The target was a bAvd-like domain-containing protein from Rikenella.

Target sequence: MAIYDNLEVFKASYDLLLYVFQFTPNVKRDYRYTLAEKIKDNIIELCLCIYRANGAKDRVPDIRQARERLVTIKLMCRMLTDLKQISVRQFAVVCTYTESISRQLQAWQRYSEKVKAEQQAAAVPHA

Starting minibinder sequence: SITPRELMAFNMMLAIAYENGGDEEFVKRIIIDLIRYLGGSEEEVERVRNMSKEELIEVQKKAKKLFFYLLAQQ

A model of the two together, with the target as the first chain:
């Protein structure tokens, strides 16, 4: 099942990172060192959450955190759009990336929750 | 010009790409994207396209060192 392919979500997150890094130098100084830097921080953390989830026994906490970072990234990019710092077209591209990543993270979380529940059921001893 | 945070981010992606199932083509893509982000030449890009697996592993090792250095500067 490819919907939660770890490589695909990692690549999609990198694509979002690159897109954002390419437009943030054009943001006005008032927002460049504040809101734009926060967006970059959240994208970096998104990628780190995905990396940590790949290496974790219980992936759910890191996937959940990745999803929260993604929501924050979208919200902050919307703020830049409302402030007229990026175009509606640029925000639409961001949304294309965030929706793709969101679906993959949701599928990955559901799968990981199933695995965790099965592991917990198997670990319960009976006398 | 690239910021320390942006440089850290690119080197982070390089450092962890293979561990996330990335292949040589994805690692080369990240390096090429970084070269172009820095305003690098097509000659430098072409050199990366021709890198061997062993050369890419060395780039990854250097990226890992630089990532941790830049992370400590935060």
């Amino acid at each position: 099942m490819a919907i939660y392919d770890n490589l695909e979500v990692f690549k999609a997150s990198y694509d979002l990172l690159l897109y954002v890094f390419q437009f943030t130098p054009n943001v006005k100084r008032d927002y460049r060192y504040t809101l734009a830097e926060k967006i970059k921080d959240n994208i970096i953390e998104l990628c780190l959450c995905i990396y940590r989830a790949n290496g974790a026994k219980d992936r759910v906490p890191d996937i959940r955190q990745a999803r929260e970072r993604l929501v924050t990234i979208k919200l902050m990019c919307r703020m830049l759009t409302d402030l007229k710092q990026i175009s509606v077209r640029q925000f639409a591209v961001v949304c294309t990336y965030t929706e793709s990543i969101s679906r993959q993270l949701q599928a990955w979380q559901r799968y990981s929750e199933k695995v965790k529940a099965e592991q917990q059921a198997a670990a319960v001893p009976h006398a | 010009s690239i910021t320390p945070r942006e440089l850290m981010a690119f080197n982070m992606m390089l450092a962890i790409a293979y561990e996330n199932g990335g292949d040589e083509e994805f690692v080369k893509r990240i390096i090429i994207d970084l070269i172009r982000y820095l305003g690098g030449s097509e000659e430098e890009v072409e050199r990366v396209r021709n890198m061997s697996k062993e050369e890419l592993i060395e780039v990854q090792k250097k990226a890992k060192k630089l990532f941790f250095y830049l992370l400590a500067q935060q």

Every structure, and every gain, loss or lack of change in binding, was computed rather than measured.

The first mutant, F10L, used the starting design as its template. Binder Phe10, in helix 1, rested against target Tyr14, Leu18 and Phe21. Predicted binding with F10L worsened sharply. The leucine kept only Phe21, while binder Phe26 picked up target Leu7. A leucine probably could not span the hydrophobic patch that the ring had covered.

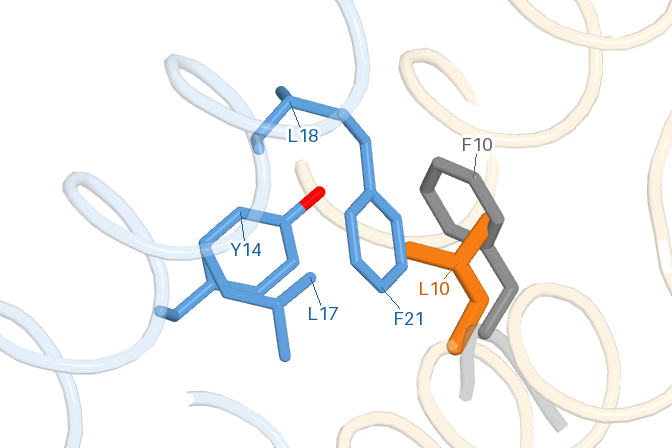
F10L beside target Tyr14, Leu17, Leu18 and Phe21, with the old side chain gray, the new one orange and target residues blue. These views use one predicted model apiece and draw its polar contacts as dashes; the discussion ignores those that don't recur across predictions.

F26D replaced a helix 2 ring that lay against target Phe10, Lys11 and Tyr14. Modelled binding after F26D appeared much reduced. The mutant could not be placed reliably, perhaps because a short, charged side chain left this largely nonpolar surface uncovered.

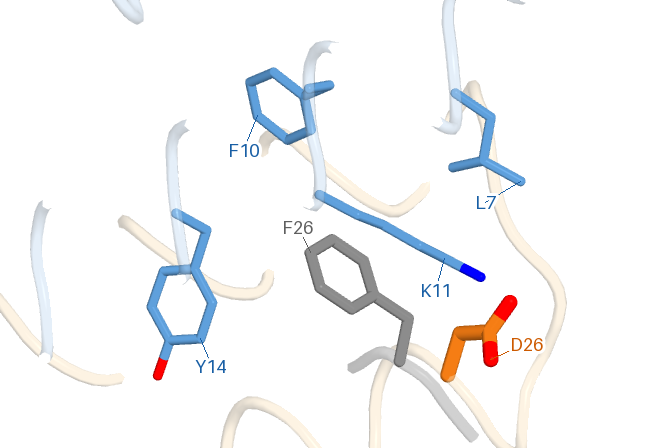
F26D laid onto the template's pose, with target Leu7, Phe10, Lys11 and Tyr14.

R29H changed a helix 2 arginine that touched target Tyr14 and formed a salt bridge with Asp15. Per the model, R29H probably impaired recognition of the target severely. No dependable binding mode emerged. Histidine, shorter and mostly neutral, was unlikely to sustain the salt bridge.

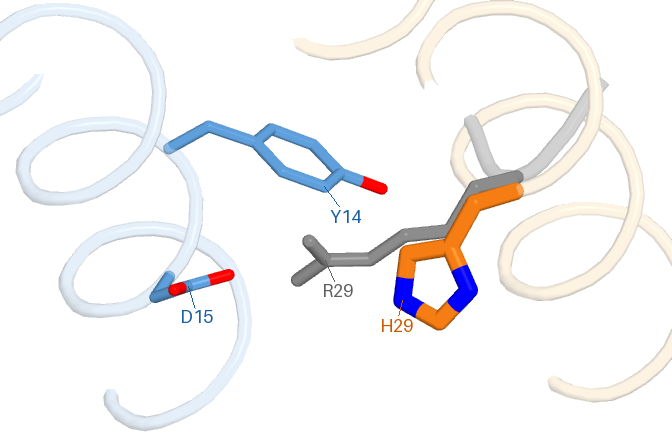
R29H laid onto the template's pose, with target Tyr14 and Asp15.

E6D shortened a helix 1 glutamate that leaned on target Phe21 and paired with Lys40. Predicted binding with E6D worsened. The aspartate kept these contacts but sat close to target Glu37, so repulsion between the acids may have contributed.

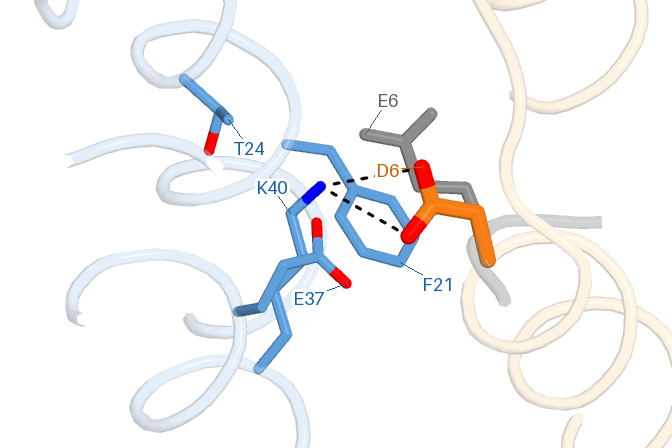
E6D with target Phe21, Thr24, Glu37 and Lys40.

F10Y added a hydroxyl to the binder ring facing target Tyr14, Leu18 and Phe21. After F10Y, computed binding looked far weaker. The mutant's position on the target was uncertain. The hydroxyl may have been crowded, or buried without a partner, suggesting that an aromatic ring alone was not enough.

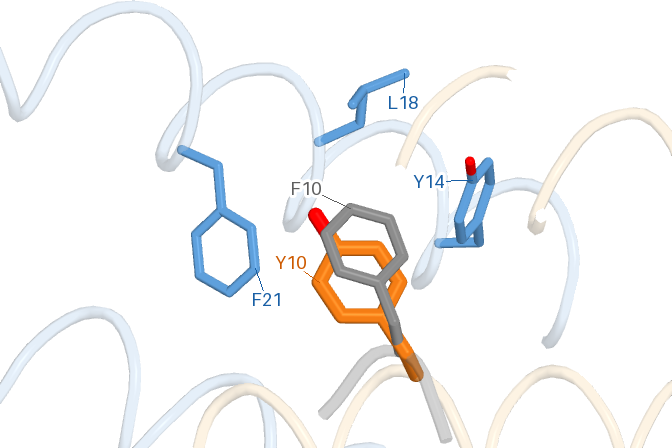
F10Y with target Tyr14, Leu18 and Phe21.

E19K reversed the charge of a helix 1 glutamate that lay against target Tyr51 and hydrogen-bonded to it. The model indicated that E19K probably did serious harm to recognition. It gave no trustworthy arrangement of the complex. Lysine cannot accept a hydrogen bond from the tyrosine hydroxyl, which was a plausible cause.

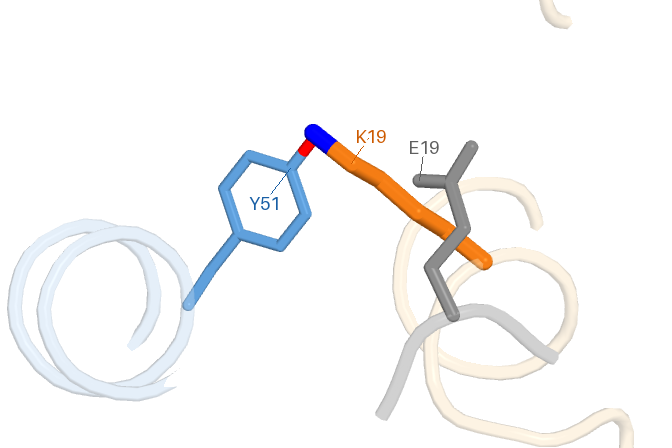
E19K laid onto the template's pose, with target Tyr51.

G22L put a side chain on a loop glycine that only grazed target Leu7. Predicted binding with G22L improved. The new leucine settled against Leu7, probably extending the hydrophobic interface into the loop between binder helices 1 and 2. This mutant became the template.

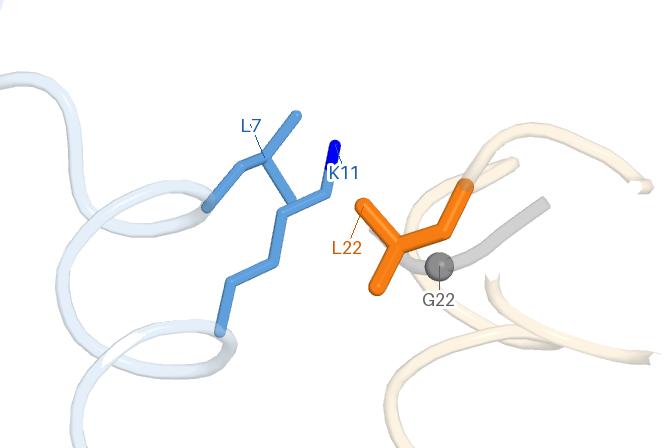
G22L with target Leu7 and Lys11.

A9L enlarged a helix 1 alanine that, in this template, just brushed target Leu17 and Ile44. Modelled binding after A9L appeared reduced. The leucine engaged Leu17, Ile44 and Cys47, but binder Met12 lost target Leu48. The added bulk may have disturbed the neighbouring fit.

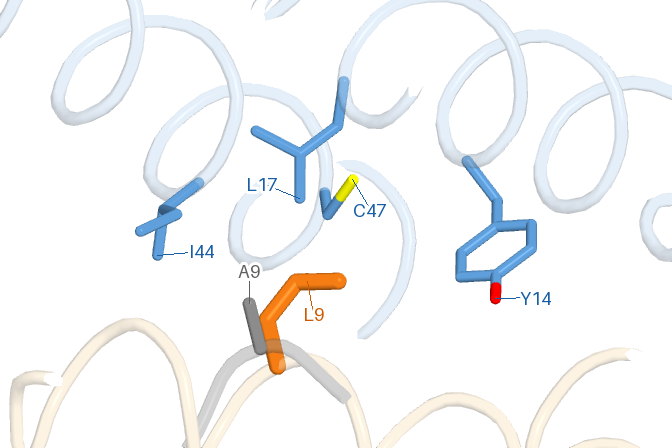
A9L with target Tyr14, Leu17, Ile44 and Cys47.

I30V trimmed a helix 2 isoleucine in contact with target Tyr14. Per the model, I30V probably enhanced recognition of the target. Valine touched the same tyrosine, so the contacts did not explain the gain. The mutation was kept, making the template G22L/I30V.

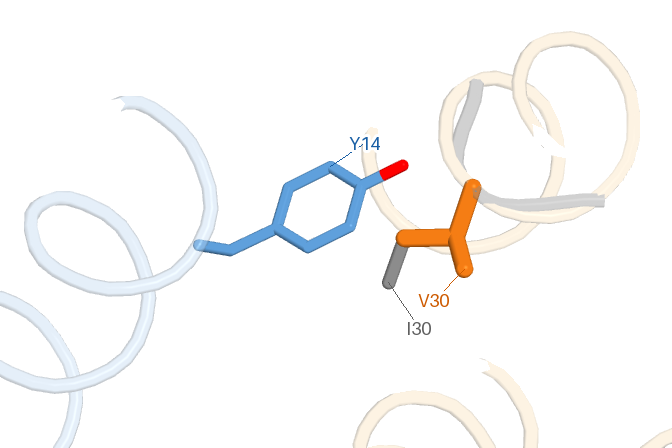
I30V with target Tyr14.

M13H replaced a helix 1 methionine that reached target Tyr14 and Cys47. With M13H, predicted binding fell steeply. The histidine made no lasting contact with the target, and binder Asn20 lost target Leu7. A rigid, polar ring was probably a poor substitute for a flexible, nonpolar chain here.

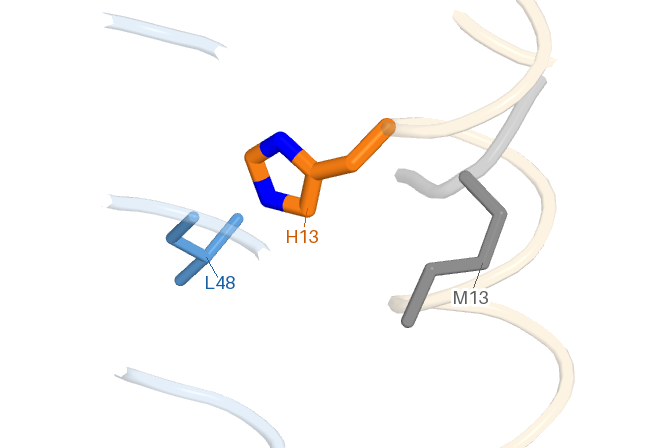
M13H with target Leu48, the template binder laid onto the mutant's pose.

R29K exchanged the binder arginine paired with target Asp15 for another basic residue. Computed binding after R29K seemed essentially unchanged. Lysine preserved the salt bridge, suggesting that a positive charge on a long side chain mattered more than the guanidinium group itself. The template retained Arg29.

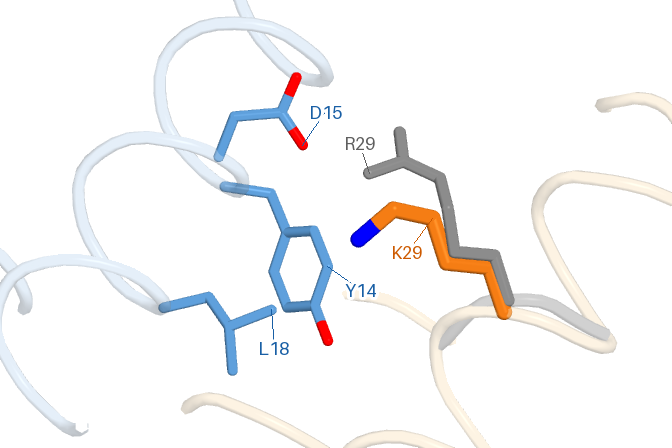
R29K with target Tyr14, Asp15 and Leu18.

E6D was tried on the G22L/I30V template, where binder Glu6 still met target Phe21 and Lys40. According to the model, E6D probably weakened recognition greatly. This time no reliable complex was obtained. Both results with aspartate were consistent with a need for glutamate's extra reach.

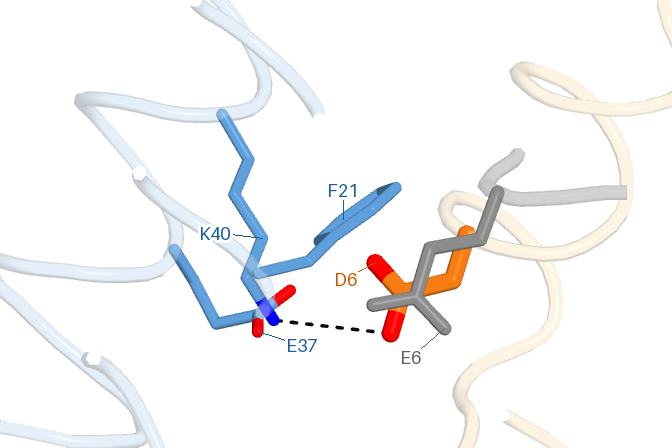
E6D with target Phe21, Glu37 and Lys40.

I16F placed a ring where a helix 1 isoleucine touched target Phe10 and Tyr51. Predicted binding with I16F improved. The phenylalanine held those partners and also reached target Leu7 and Asn54, while binder Ala9 gained target Ile44. The broader side chain probably filled this aromatic-lined site more fully. The template became I16F/G22L/I30V.

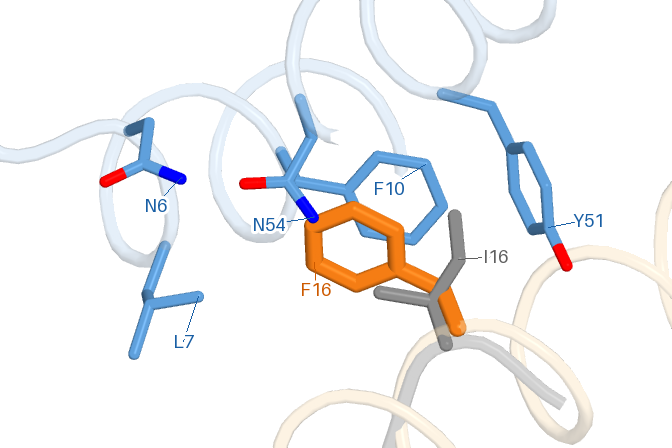
I16F with target Asn6, Leu7, Phe10, Tyr51 and Asn54.

M12L changed a helix 1 methionine nestled against target Cys47, Leu48 and Tyr51. Modelled binding after M12L looked about the same. Leucine met the same residues, and binder Glu19 gained a packing contact with Tyr51. Either medium-sized nonpolar side chain seemed to fit, and Met12 stayed in the template.

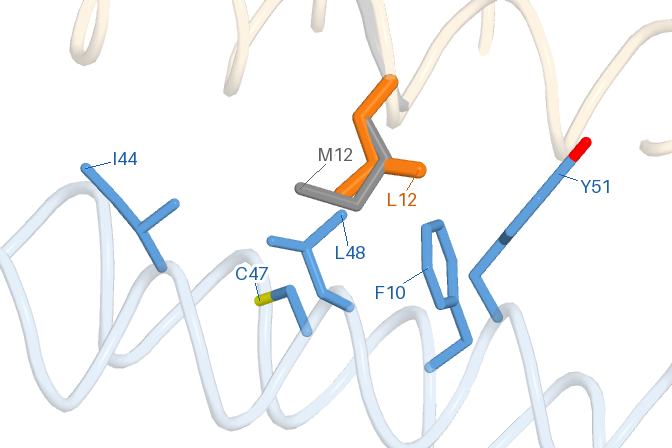
M12L with target Phe10, Ile44, Cys47, Leu48 and Tyr51.

M12W put an indole at the same position, facing target Cys47, Leu48 and Tyr51. Per the model, M12W probably impaired recognition heavily. The tryptophan touched target Phe10, Tyr14, Cys47 and Tyr51 and hydrogen-bonded to the Cys47 backbone, while binder Met8 picked up Leu48. However, binder Ala9, Met13 and Phe16 lost target Ile44, Cys47 and Tyr51, respectively. The large ring apparently made its contacts at its neighbours' expense.

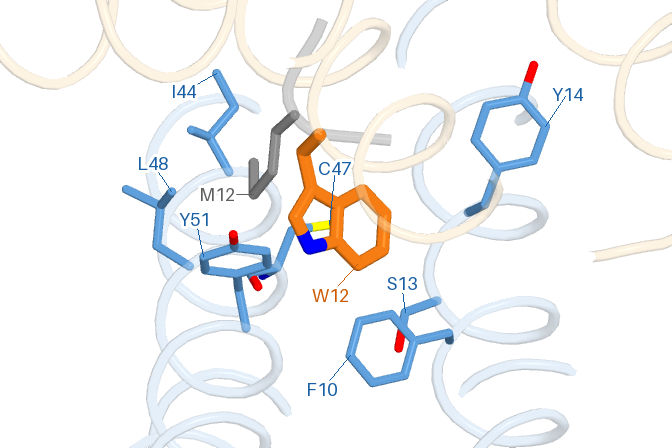
M12W with target Phe10, Tyr14, Ile44, Cys47, Leu48 and Tyr51.

F26L replaced the helix 2 ring that now lay against target Lys11 and Tyr14. Predicted binding with F26L worsened greatly. The leucine found no stable partner, binder Phe16 and Asn20 lost target Leu7, and the salt bridge from binder Asp23 to Lys11 disappeared. Taken with F26D, this suggested that the site needed the ring's size and flat shape as well as its hydrophobicity.

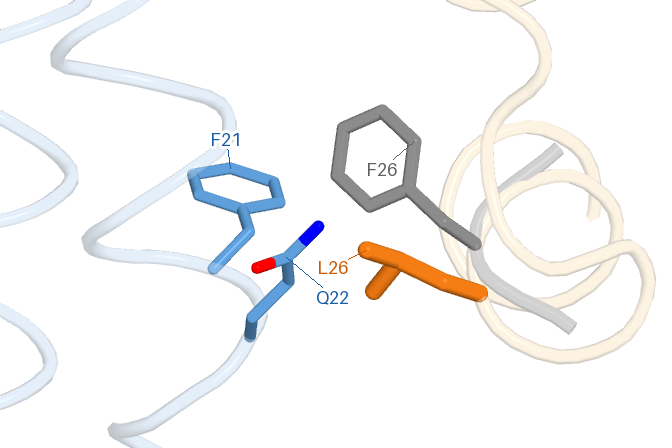
F26L with target Phe21 and Gln22, the template binder laid onto the mutant's pose.

E19K was repeated on the current template, where binder Glu19 hydrogen-bonded to target Tyr51. After E19K, computed binding appeared drastically reduced. The lysine only skimmed target Tyr51, Asn54 and Gly55, and binder Asn20 came away from target Leu7. Loss of the hydrogen-bond acceptor was again a likely reason.

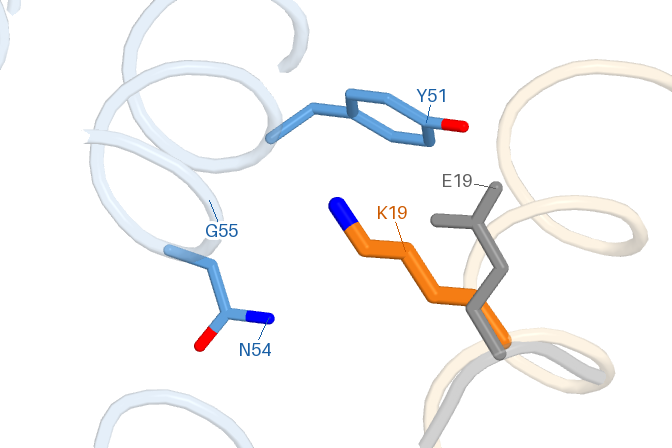
E19K with target Tyr51, Asn54 and Gly55.

R29N substituted an amide for the binder arginine that lay along target Tyr14 and paired with Asp15. In the model, R29N probably damaged recognition severely. Asparagine held no consistent contact, and binder Ala9, Phe10 and Asp23 lost target Ile44, Tyr14 and Lys11, respectively. With lysine tolerated and histidine not, this pointed to a need for a positive charge that could reach Asp15.

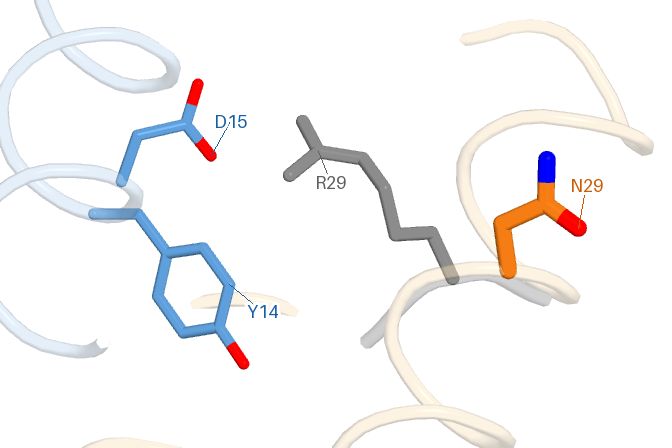
R29N with target Tyr14 and Asp15.

A9V added a branch to the helix 1 alanine, which now touched target Phe21 and Ile44. Predicted binding with A9V held. Valine kept those contacts and added target Leu17. Binder Met8, Met12 and Glu19 gained packing against target Leu48, Phe10 and Tyr51, respectively, while binder Phe10 lost target Leu18 and binder Leu71 lost Leu48. The gains and losses may have cancelled, and the template kept Ala9.

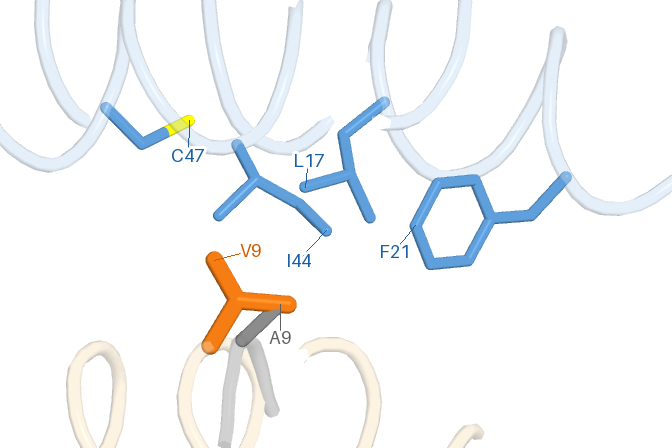
A9V with target Leu17, Phe21, Ile44 and Cys47.

The best design overall was I16F/G22L/I30V. It was predicted to bind far better than the starting design, and its interface was modelled with confidence.

Final sequence: SITPRELMAFNMMLAFAYENGLDEEFVKRVIIDLIRYLGGSEEEVERVRNMSKEELIEVQKKAKKLFFYLLAQQ

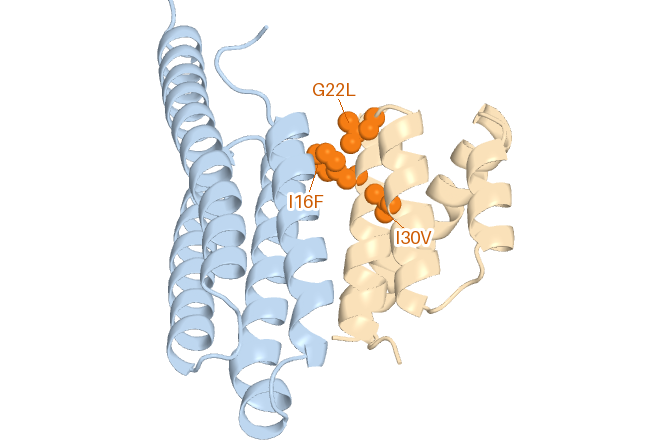
The whole final complex, with the target pale blue, the binder pale orange and the side chains of I16F/G22L/I30V as orange spheres.

The predictions favored a binder that covered the target's helices with closely fitted nonpolar side chains. On helix 1, that meant phenylalanine at position 10 against target Tyr14, Leu18 and Phe21, methionine at 13 against target Phe10, Tyr14 and Cys47, and phenylalanine at 16 against target Leu7, Phe10 and Tyr51. Binder position 9 suited alanine or valine, and position 12 methionine or leucine. Beyond that helix, the preferences were leucine at 22 against target Leu7, and phenylalanine at 26 and valine at 30 against target Tyr14.

Around this core, the predictions favored long polar side chains: glutamate at binder position 6 for target Lys40, glutamate at 19 for target Tyr51, and arginine or lysine at 29 for target Asp15. The final model also paired binder Arg5 with target Asp41 and Glu45, binder Asp23 with target Lys11, and binder Asp33 with target Tyr14, and set helix 4 against target Leu48 and Tyr51, though none of those positions was varied.

The binder changes to avoid, by these predictions, were excess bulk (leucine at 9, tryptophan at 12), polar groups in the core (tyrosine at 10, histidine at 13, aspartate at 26) and leucine in place of the rings at 10 and 26. A shorter acid at 6, a reversed charge at 19 and a short, neutral residue at 29 were also disfavored.